User: The target is a DNA binding protein.

Target sequence: MEPEEKDRRLWAKIDVDYFDNAKIDTLSDSAQLLHLGLILKAKKQQKGGVMSARTCKARGDAALKELVDGGLIHKIDARTYQLHDYGKHQSDAVELSEKRAKVGRRGAHVTNHEKRRIYVEACEHCQQAAVDGEEWLKHAELGA

Starting minibinder: QSPFEQSVEQLRKAYNDPNADSVYLPGGPKGEGEKELKEFWDNVEVLAPLLRKVYLRKKALNQ

The two are predicted to dock like this:
Amino acid sequence: MEPEEKDRRLWAKIDVDYFDNAKIDTLSDSAQLLHLGLILKAKKQQKGGVMSARTCKARGDAALKELVDGGLIHKIDARTYQLHDYGKHQSDAVELSEKRAKVGRRGAHVTNHEKRRIYVEACEHCQQAAVDGEEWLKHAELGA
Amino acid sequence: QSPFEQSVEQLRKAYNDPNADSVYLPGGPKGEGEKELKEFWDNVEVLAPLLRKVYLRKKALNQ
């Protein structure tokens, strides 16, 4: 049974120099609130800063237009926007998200490969098990 | 102590620490419930000005 994630795993790291960016400093207060809120919301969604138009309009169309005009968000299509440089400004958050995805893949590896004694070359955890000399490999079959 | 209250405390501590470089703010709600979204945006309305105060304080101390 996997333990539940604590609320702290849903935290976004924000630089104290957040407002030291000219693109942010020139925004209205409403647009600054929108941008900060979108960064925080994007952390929970874990989709690399890709966000729905409905979410991006949470503080009104004018605030969203400021972000678009200022280059802080980019319209992908009628329904979808991309936060500008989200990964660059949230690199620790992206790294944490990738660590959590890796943990999930490890659970699947244990269930589907290790316990079933099936080695899958594309599985990073099977490859690491081979490097580590894990005993279950002595009786494993090569999988697809 | 709620994640919001923890963030306010982090900002208070960062305000008095000239070496602070980041804080952790709570991510938005996973769901799309109207009550949870309203609470989230209300919290952002409090956190953003506090973060600005920390920034301005740090800039003044590091001149």
């Amino acid at each position: 049974m996997e333990p539940e994630e604590k609320d702290r795993r849903l935290w976004a790291k924000i630089d104290v120099d957040y407002f030291d960016n000219a693109k942010i400093d020139t925004l209205s207060d409403s647009a600054q609130l929108l941008h900060l809120g979108l960064i925080l919301k994007a952390k929970k969604q874990q989709k690399g800063g890709v966000m729905s138009a409905r979410t991006c309009k949470a503080r009104g169309d004018a605030a969203l237009k400021e972000l678009v005009d200022g280059g802080l968000i980019h319209k992908i299509d009628a329904r979808t926007y991309q936060l500008h440089d989200y990964g660059k400004h949230q690199s620790d958050a992206v790294e944490l998200s990738e660590k959590r995805a890796k943990v999930g893949r490890r659970g699947a590896h244990v269930t589907n490969h290790e316990k079933r004694r099936i080695y899958v070359e594309a599985c990073e955890h099977c490859q690491q098990a081979a490097v580590d000399g894990e005993e279950w490999l002595k009786h494993a079959e090569l999988g697809a | 102590q709620s994640p919001f209250e923890q963030s306010v405390e982090q900002l208070r501590k960062a305000y008095n620490d000239p070496n602070a470089d980041s804080v952790y703010l709570p991510g938005g709600p996973k769901g799309e419930g109207e009550k949870e979204l309203k609470e989230f945006w209300d919290n952002v309305e409090v956190l953003a000005p506090l973060l600005r105060k920390v920034y301005l304080r740090k800039k003044a101390l590091n001149q």

All structures, and all verdicts on whether binding rises, falls or holds, are computed rather than measured.

Does the binder swap E45Y improve binding to the target?

Reply: No, it's predicted to be roughly neutral. Glu45, in the binder's second helix, forms a salt bridge with target Arg59. Tyr45 gives that up and rests against target Leu33, apparently an even trade. The parent sequence stays unchanged.

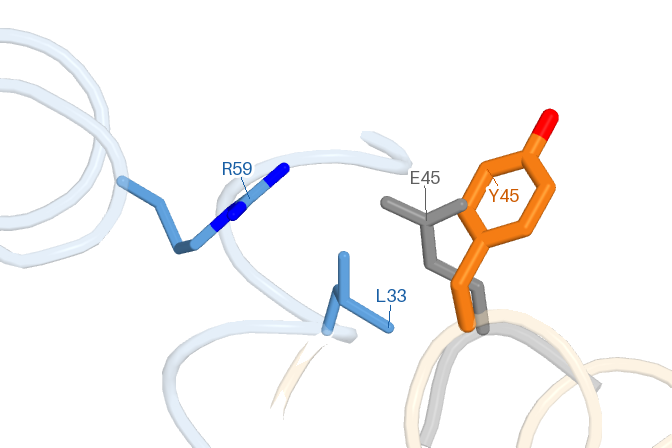
E45Y near Leu33 and Arg59, with the old side chain gray, the new one orange and target residues blue. Each close-up shows one of several predicted models, with close polar atoms joined by dashes; some don't hold up in repeat predictions, and the text doesn't count them.

User: Does Y24W with W41M weaken the interaction?

Reply: No, the modelled interaction is essentially unaffected, and neither swap is kept. On the binder's strand, Trp24 retains tyrosine's contacts with target Trp11 and Lys13 and adds Pro3 and Ala12. In the second helix, Met41 covers target Leu34, Gly37, Ala58 and Arg59 as tryptophan does, though binder Glu45 loses its salt bridge.

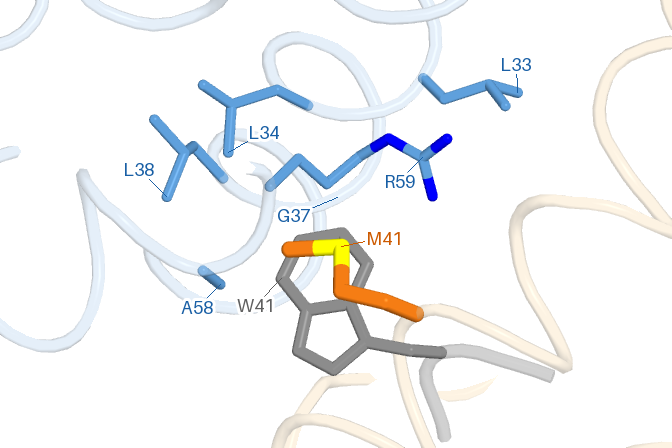
W41M among target Leu34, Gly37, Ala58 and Arg59.

User: Which direction does binding move with A48K?

Reply: Upward, in the prediction. Ala48, in the second helix, hardly reaches target Phe19, Leu33 and Leu36. Lysine's longer chain lies against them, hydrogen-bonds to target Gln32 and forms a salt bridge with Asp29, probably filling underused space. This becomes the parent sequence.

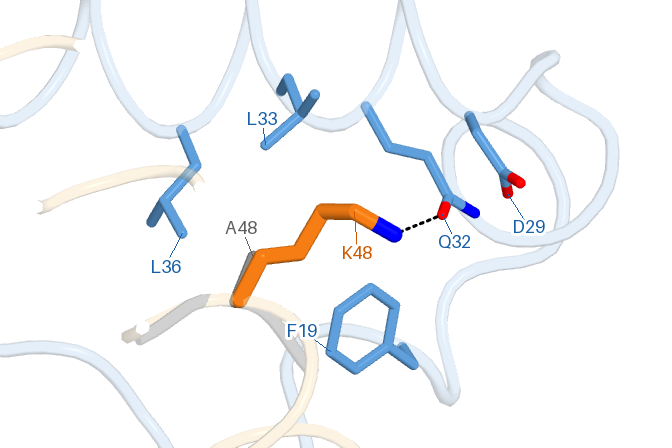
A48K with target Phe19, Asp29, Gln32, Leu33 and Leu36.

User: Does Q10F with G28Q improve binding?

Reply: No, the pair is computed as roughly neutral and is dropped. In the first helix, Gln10 only grazes target Trp11, whereas Phe10 meets Glu2, Pro3 and Trp11. In the binder's loop, Gln28 hydrogen-bonds to target Lys41 but loses glycine's backbone bond to Leu40. Gains and losses may cancel.

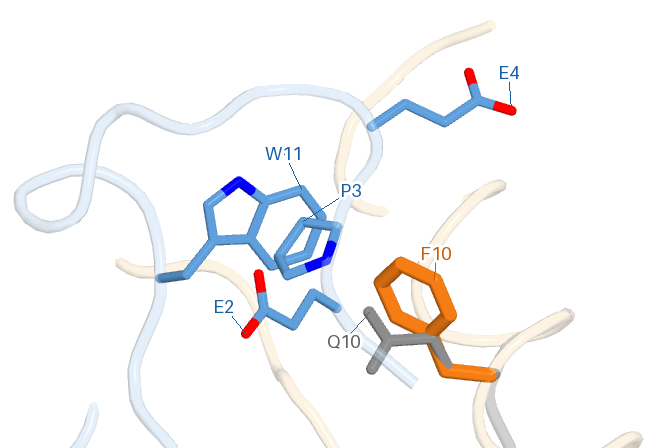
Q10F beside target Glu2, Pro3 and Trp11.

User: Do Y24F and K30E together weaken the interaction?

Reply: No, predicted binding is essentially unaffected. Phe24 holds target Trp11 and Lys13 but lets go of Glu2 and Pro3, while loop residue Glu30 largely loses lysine's contact with target Lys44. Those contacts seem dispensable, and the parent sequence stands.

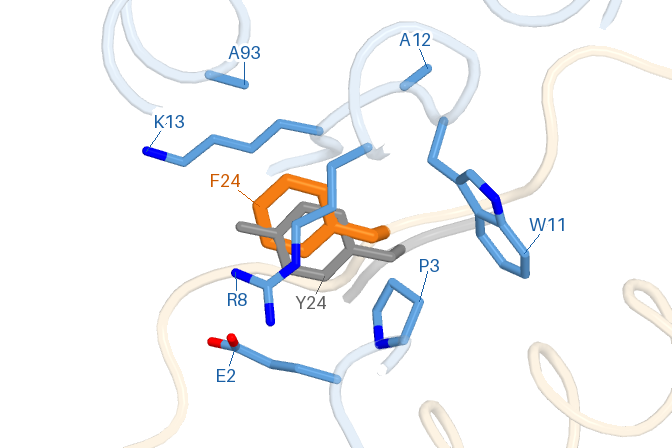
Y24F near target Glu2, Pro3, Trp11 and Lys13.

User: Which way does binding move with K48L?

Reply: Nowhere; the prediction stays flat, so Lys48 remains. Leucine keeps the packing against target Phe19, Gln32, Leu33 and Leu36 without lysine's polar bonds, suggesting that filling this space matters more than charge. Elsewhere, binder Lys59 gains a salt bridge to target Asp20, and binder Arg52 loses one to target Asp25.

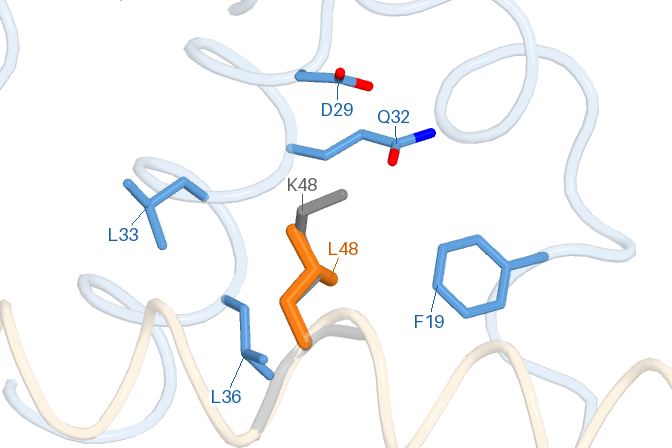
K48L near target Phe19, Asp29 and Leu33, with the old binder laid onto the new pose.

User: Does Y24E improve binding?

Reply: No, it's expected to be about neutral and isn't adopted. Glu24 keeps target Trp11 but loses Glu2, Pro3 and Lys13, so an aromatic ring appears optional here.

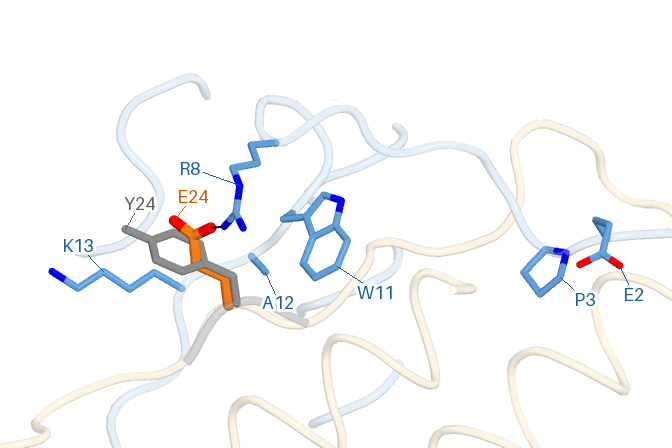
Y24E beside target Glu2, Pro3, Trp11 and Lys13.

User: Does S7I with G27A weaken the interaction?

Reply: No, the modelled interaction tightens, and both swaps enter the parent sequence. Loop residue Ala27 keeps glycine's backbone hydrogen bond to target Leu10 and adds packing against Leu10, Lys43 and Lys44. In the first helix, Ser7 brushes target Trp11, while Ile7 has no lasting target contact. Alanine's methyl may fill a gap, or isoleucine may steady the binder's fold; this trial cannot separate them.

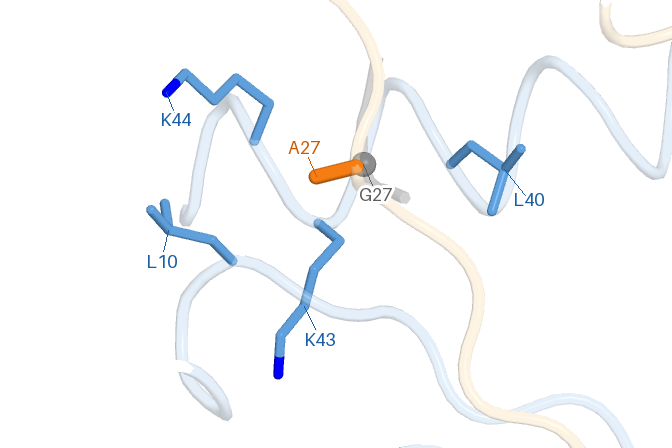
G27A among target Leu10, Leu40, Lys43 and Lys44.

User: Which direction does P26T take binding?

Reply: Steeply downward, by prediction, so Pro26 stays. Both residues touch target Trp11 from the binder's strand, and threonine also reaches Arg9 and hydrogen-bonds to the Leu10 backbone. However, binder Ala27 loses its own bond to Leu10. Proline's rigid ring may hold the neighboring loop in place.

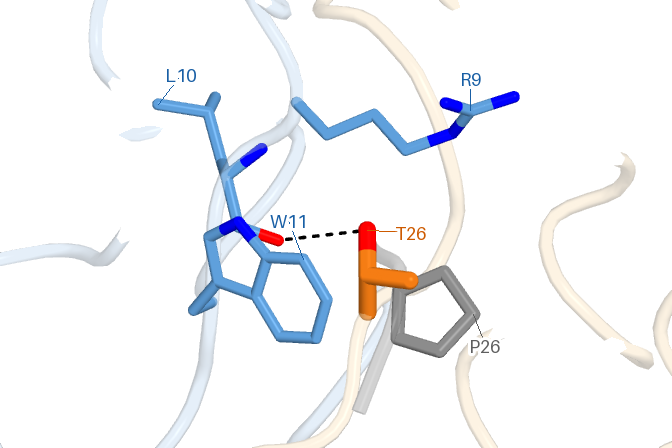
P26T with target Arg9, Leu10 and Trp11.

User: Does Y24W with A27G improve binding?

Reply: No, the computed effect is roughly neutral, and the parent sequence is retained. Trp24 adds contacts with target Arg8 and Ala12, while Gly27 keeps the backbone bond but loses alanine's packing. Either tryptophan compensates, or that methyl contributes little.

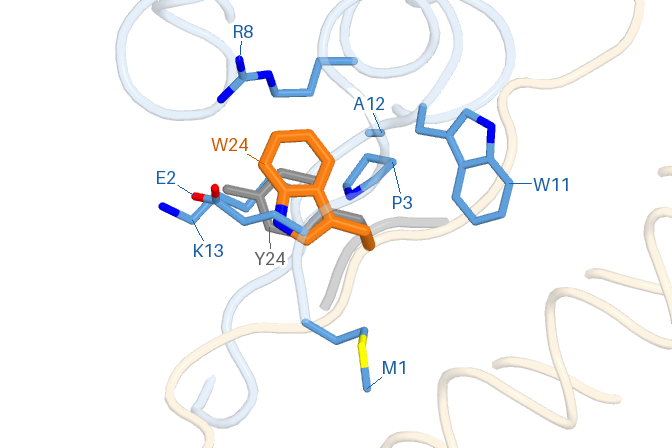
Y24W near target Arg8, Trp11, Ala12 and Lys13.

User: Does L51V weaken the interaction?

Reply: Yes, it's predicted to weaken it greatly and is discarded. Leu51, in the second helix, nestles against target Ile14, Tyr18 and Phe19. The shorter valine reaches only Phe19, probably leaving this hydrophobic patch underfilled.

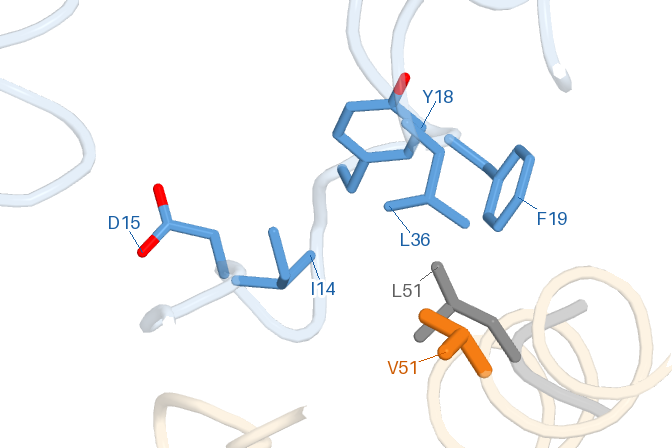
L51V facing target Ile14, Tyr18 and Phe19.

User: Where does binding go with A20L?

Reply: Nowhere; modelled binding stays level. Alanine and leucine alike only skim target Val16 from this binder loop, so the extra bulk seems to find no partner. Ala20 stays.

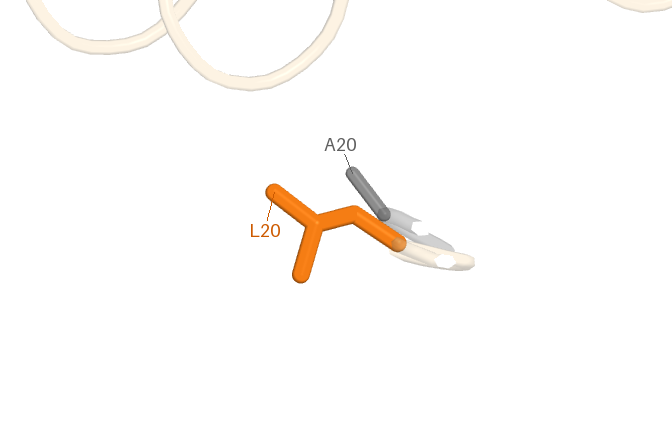
A20L, with no target residue close enough to be drawn.

User: Does V23W improve binding?

Reply: No, it makes predicted binding much worse and isn't kept. Trp23 preserves valine's backbone bond from the strand to target Ile14 and adds packing there. But the binder shifts, and its Glu32 loses a salt bridge with target Lys41. The ring may be too large for the original fit.

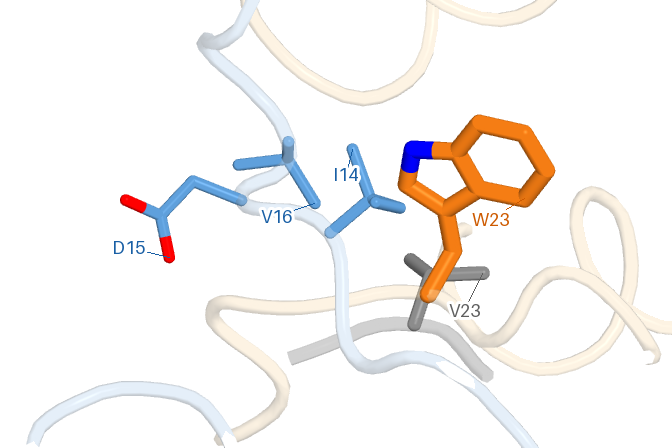
V23W near target Ile14, Asp15 and Val16, with the old binder laid onto the new pose.

User: Do K13R and V44Y together weaken the interaction?

Reply: Yes, severely in the prediction, so both are dropped. Binder position 13, in the first helix, makes no steady target contact either way. In the second helix, Val44 sits against target Leu33 and Gly37, whereas Tyr44 meets Leu33 and Leu36 in a shifted pose. Crowding by tyrosine is plausible, though neither swap is tested alone.

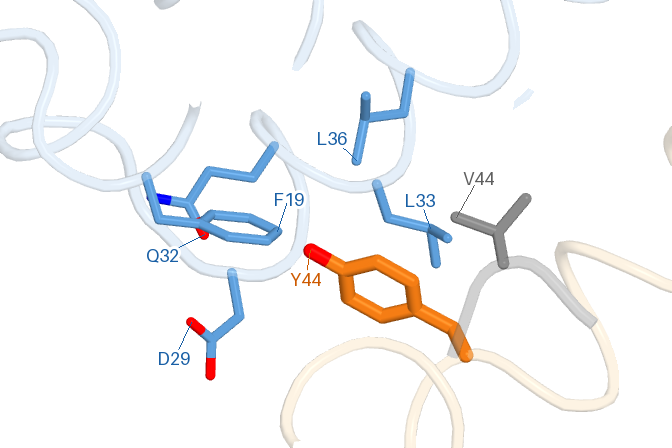
V44Y near target Leu33 and Leu36, with the old binder laid onto the new pose.

User: Which direction does binding move with L51Q?

Reply: Far downward, as computed. Gln51 hydrogen-bonds to the backbone of target Val16 and still touches Phe19, but loses leucine's contacts with Ile14 and Tyr18. A polar amide probably suits this greasy patch poorly. Leu51 remains.

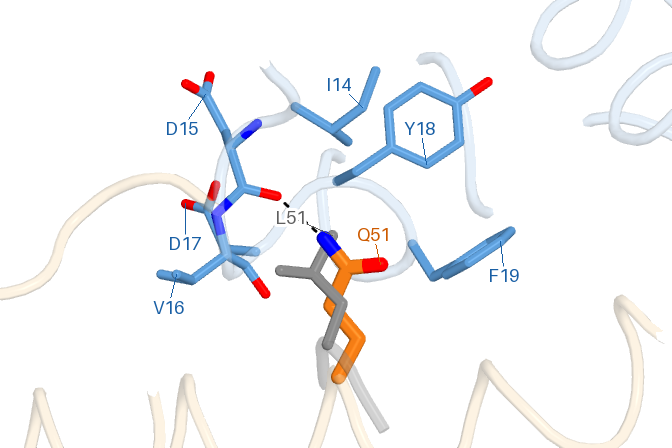
L51Q near target Ile14, Val16, Tyr18 and Phe19, with the old binder laid onto the new pose.

User: Does L51Y improve binding?

Reply: No, binding is expected to be far worse, and the swap is rejected. Tyr51 keeps leucine's partners, adds target Asp15 and Val16, and hydrogen-bonds to the backbone of Ile14 and Asp15. Yet the pose moves, breaking the binder loop's bonds to target Leu40 and Lys41. Alongside valine and glutamine, this suggests the site needs leucine's size and shape as well as its hydrophobicity.

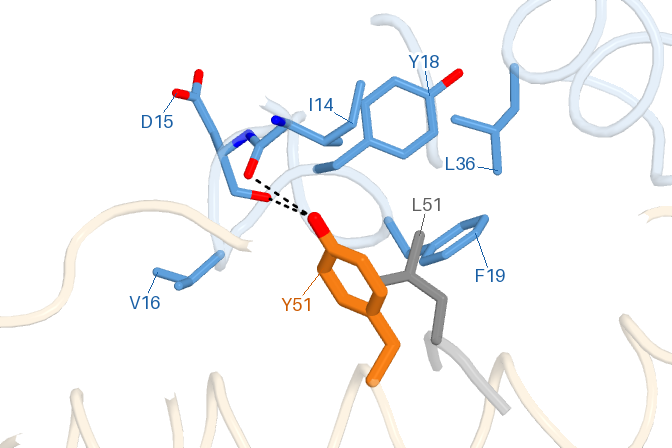
L51Y among target Ile14, Asp15, Val16, Tyr18 and Phe19.

User: Which design is best overall, and what does this target want?

Reply: The best carries S7I, G27A and A48K. It is predicted to bind far better than the start, with a confidently modelled interface.

Final sequence: QSPFEQIVEQLRKAYNDPNADSVYLPAGPKGEGEKELKEFWDNVEVLKPLLRKVYLRKKALNQ

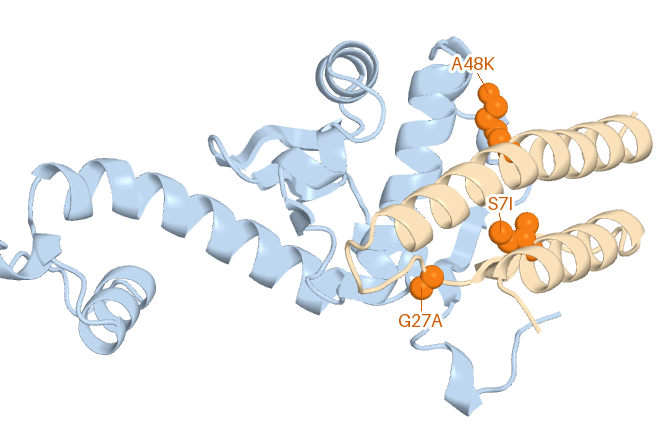
The final complex, with the target pale blue, the binder pale orange and side chains that differ from the start as orange spheres.

The predictions favor a binder whose strand and flanking loops pair backbone to backbone with target Leu10, Ala12, Ile14 and Val16, while its second helix covers the surface around target Phe19, Leu33 and Gly37.

On that helix, they favor leucine at 51 and a side chain longer than alanine at 48, with lysine and leucine about equal. Along the strand, they favor compact Val23 and rigid Pro26, while position 24 accepts aromatic or acidic residues. Binder Ile7 and Ala27 help as a pair, with their separate roles unresolved.

The changes to avoid are a smaller, polar or aromatic residue at 51, threonine at 26, and a bulky ring at 23 or, less certainly, 44. Added contacts seem worth little when they displace the rest of the interface.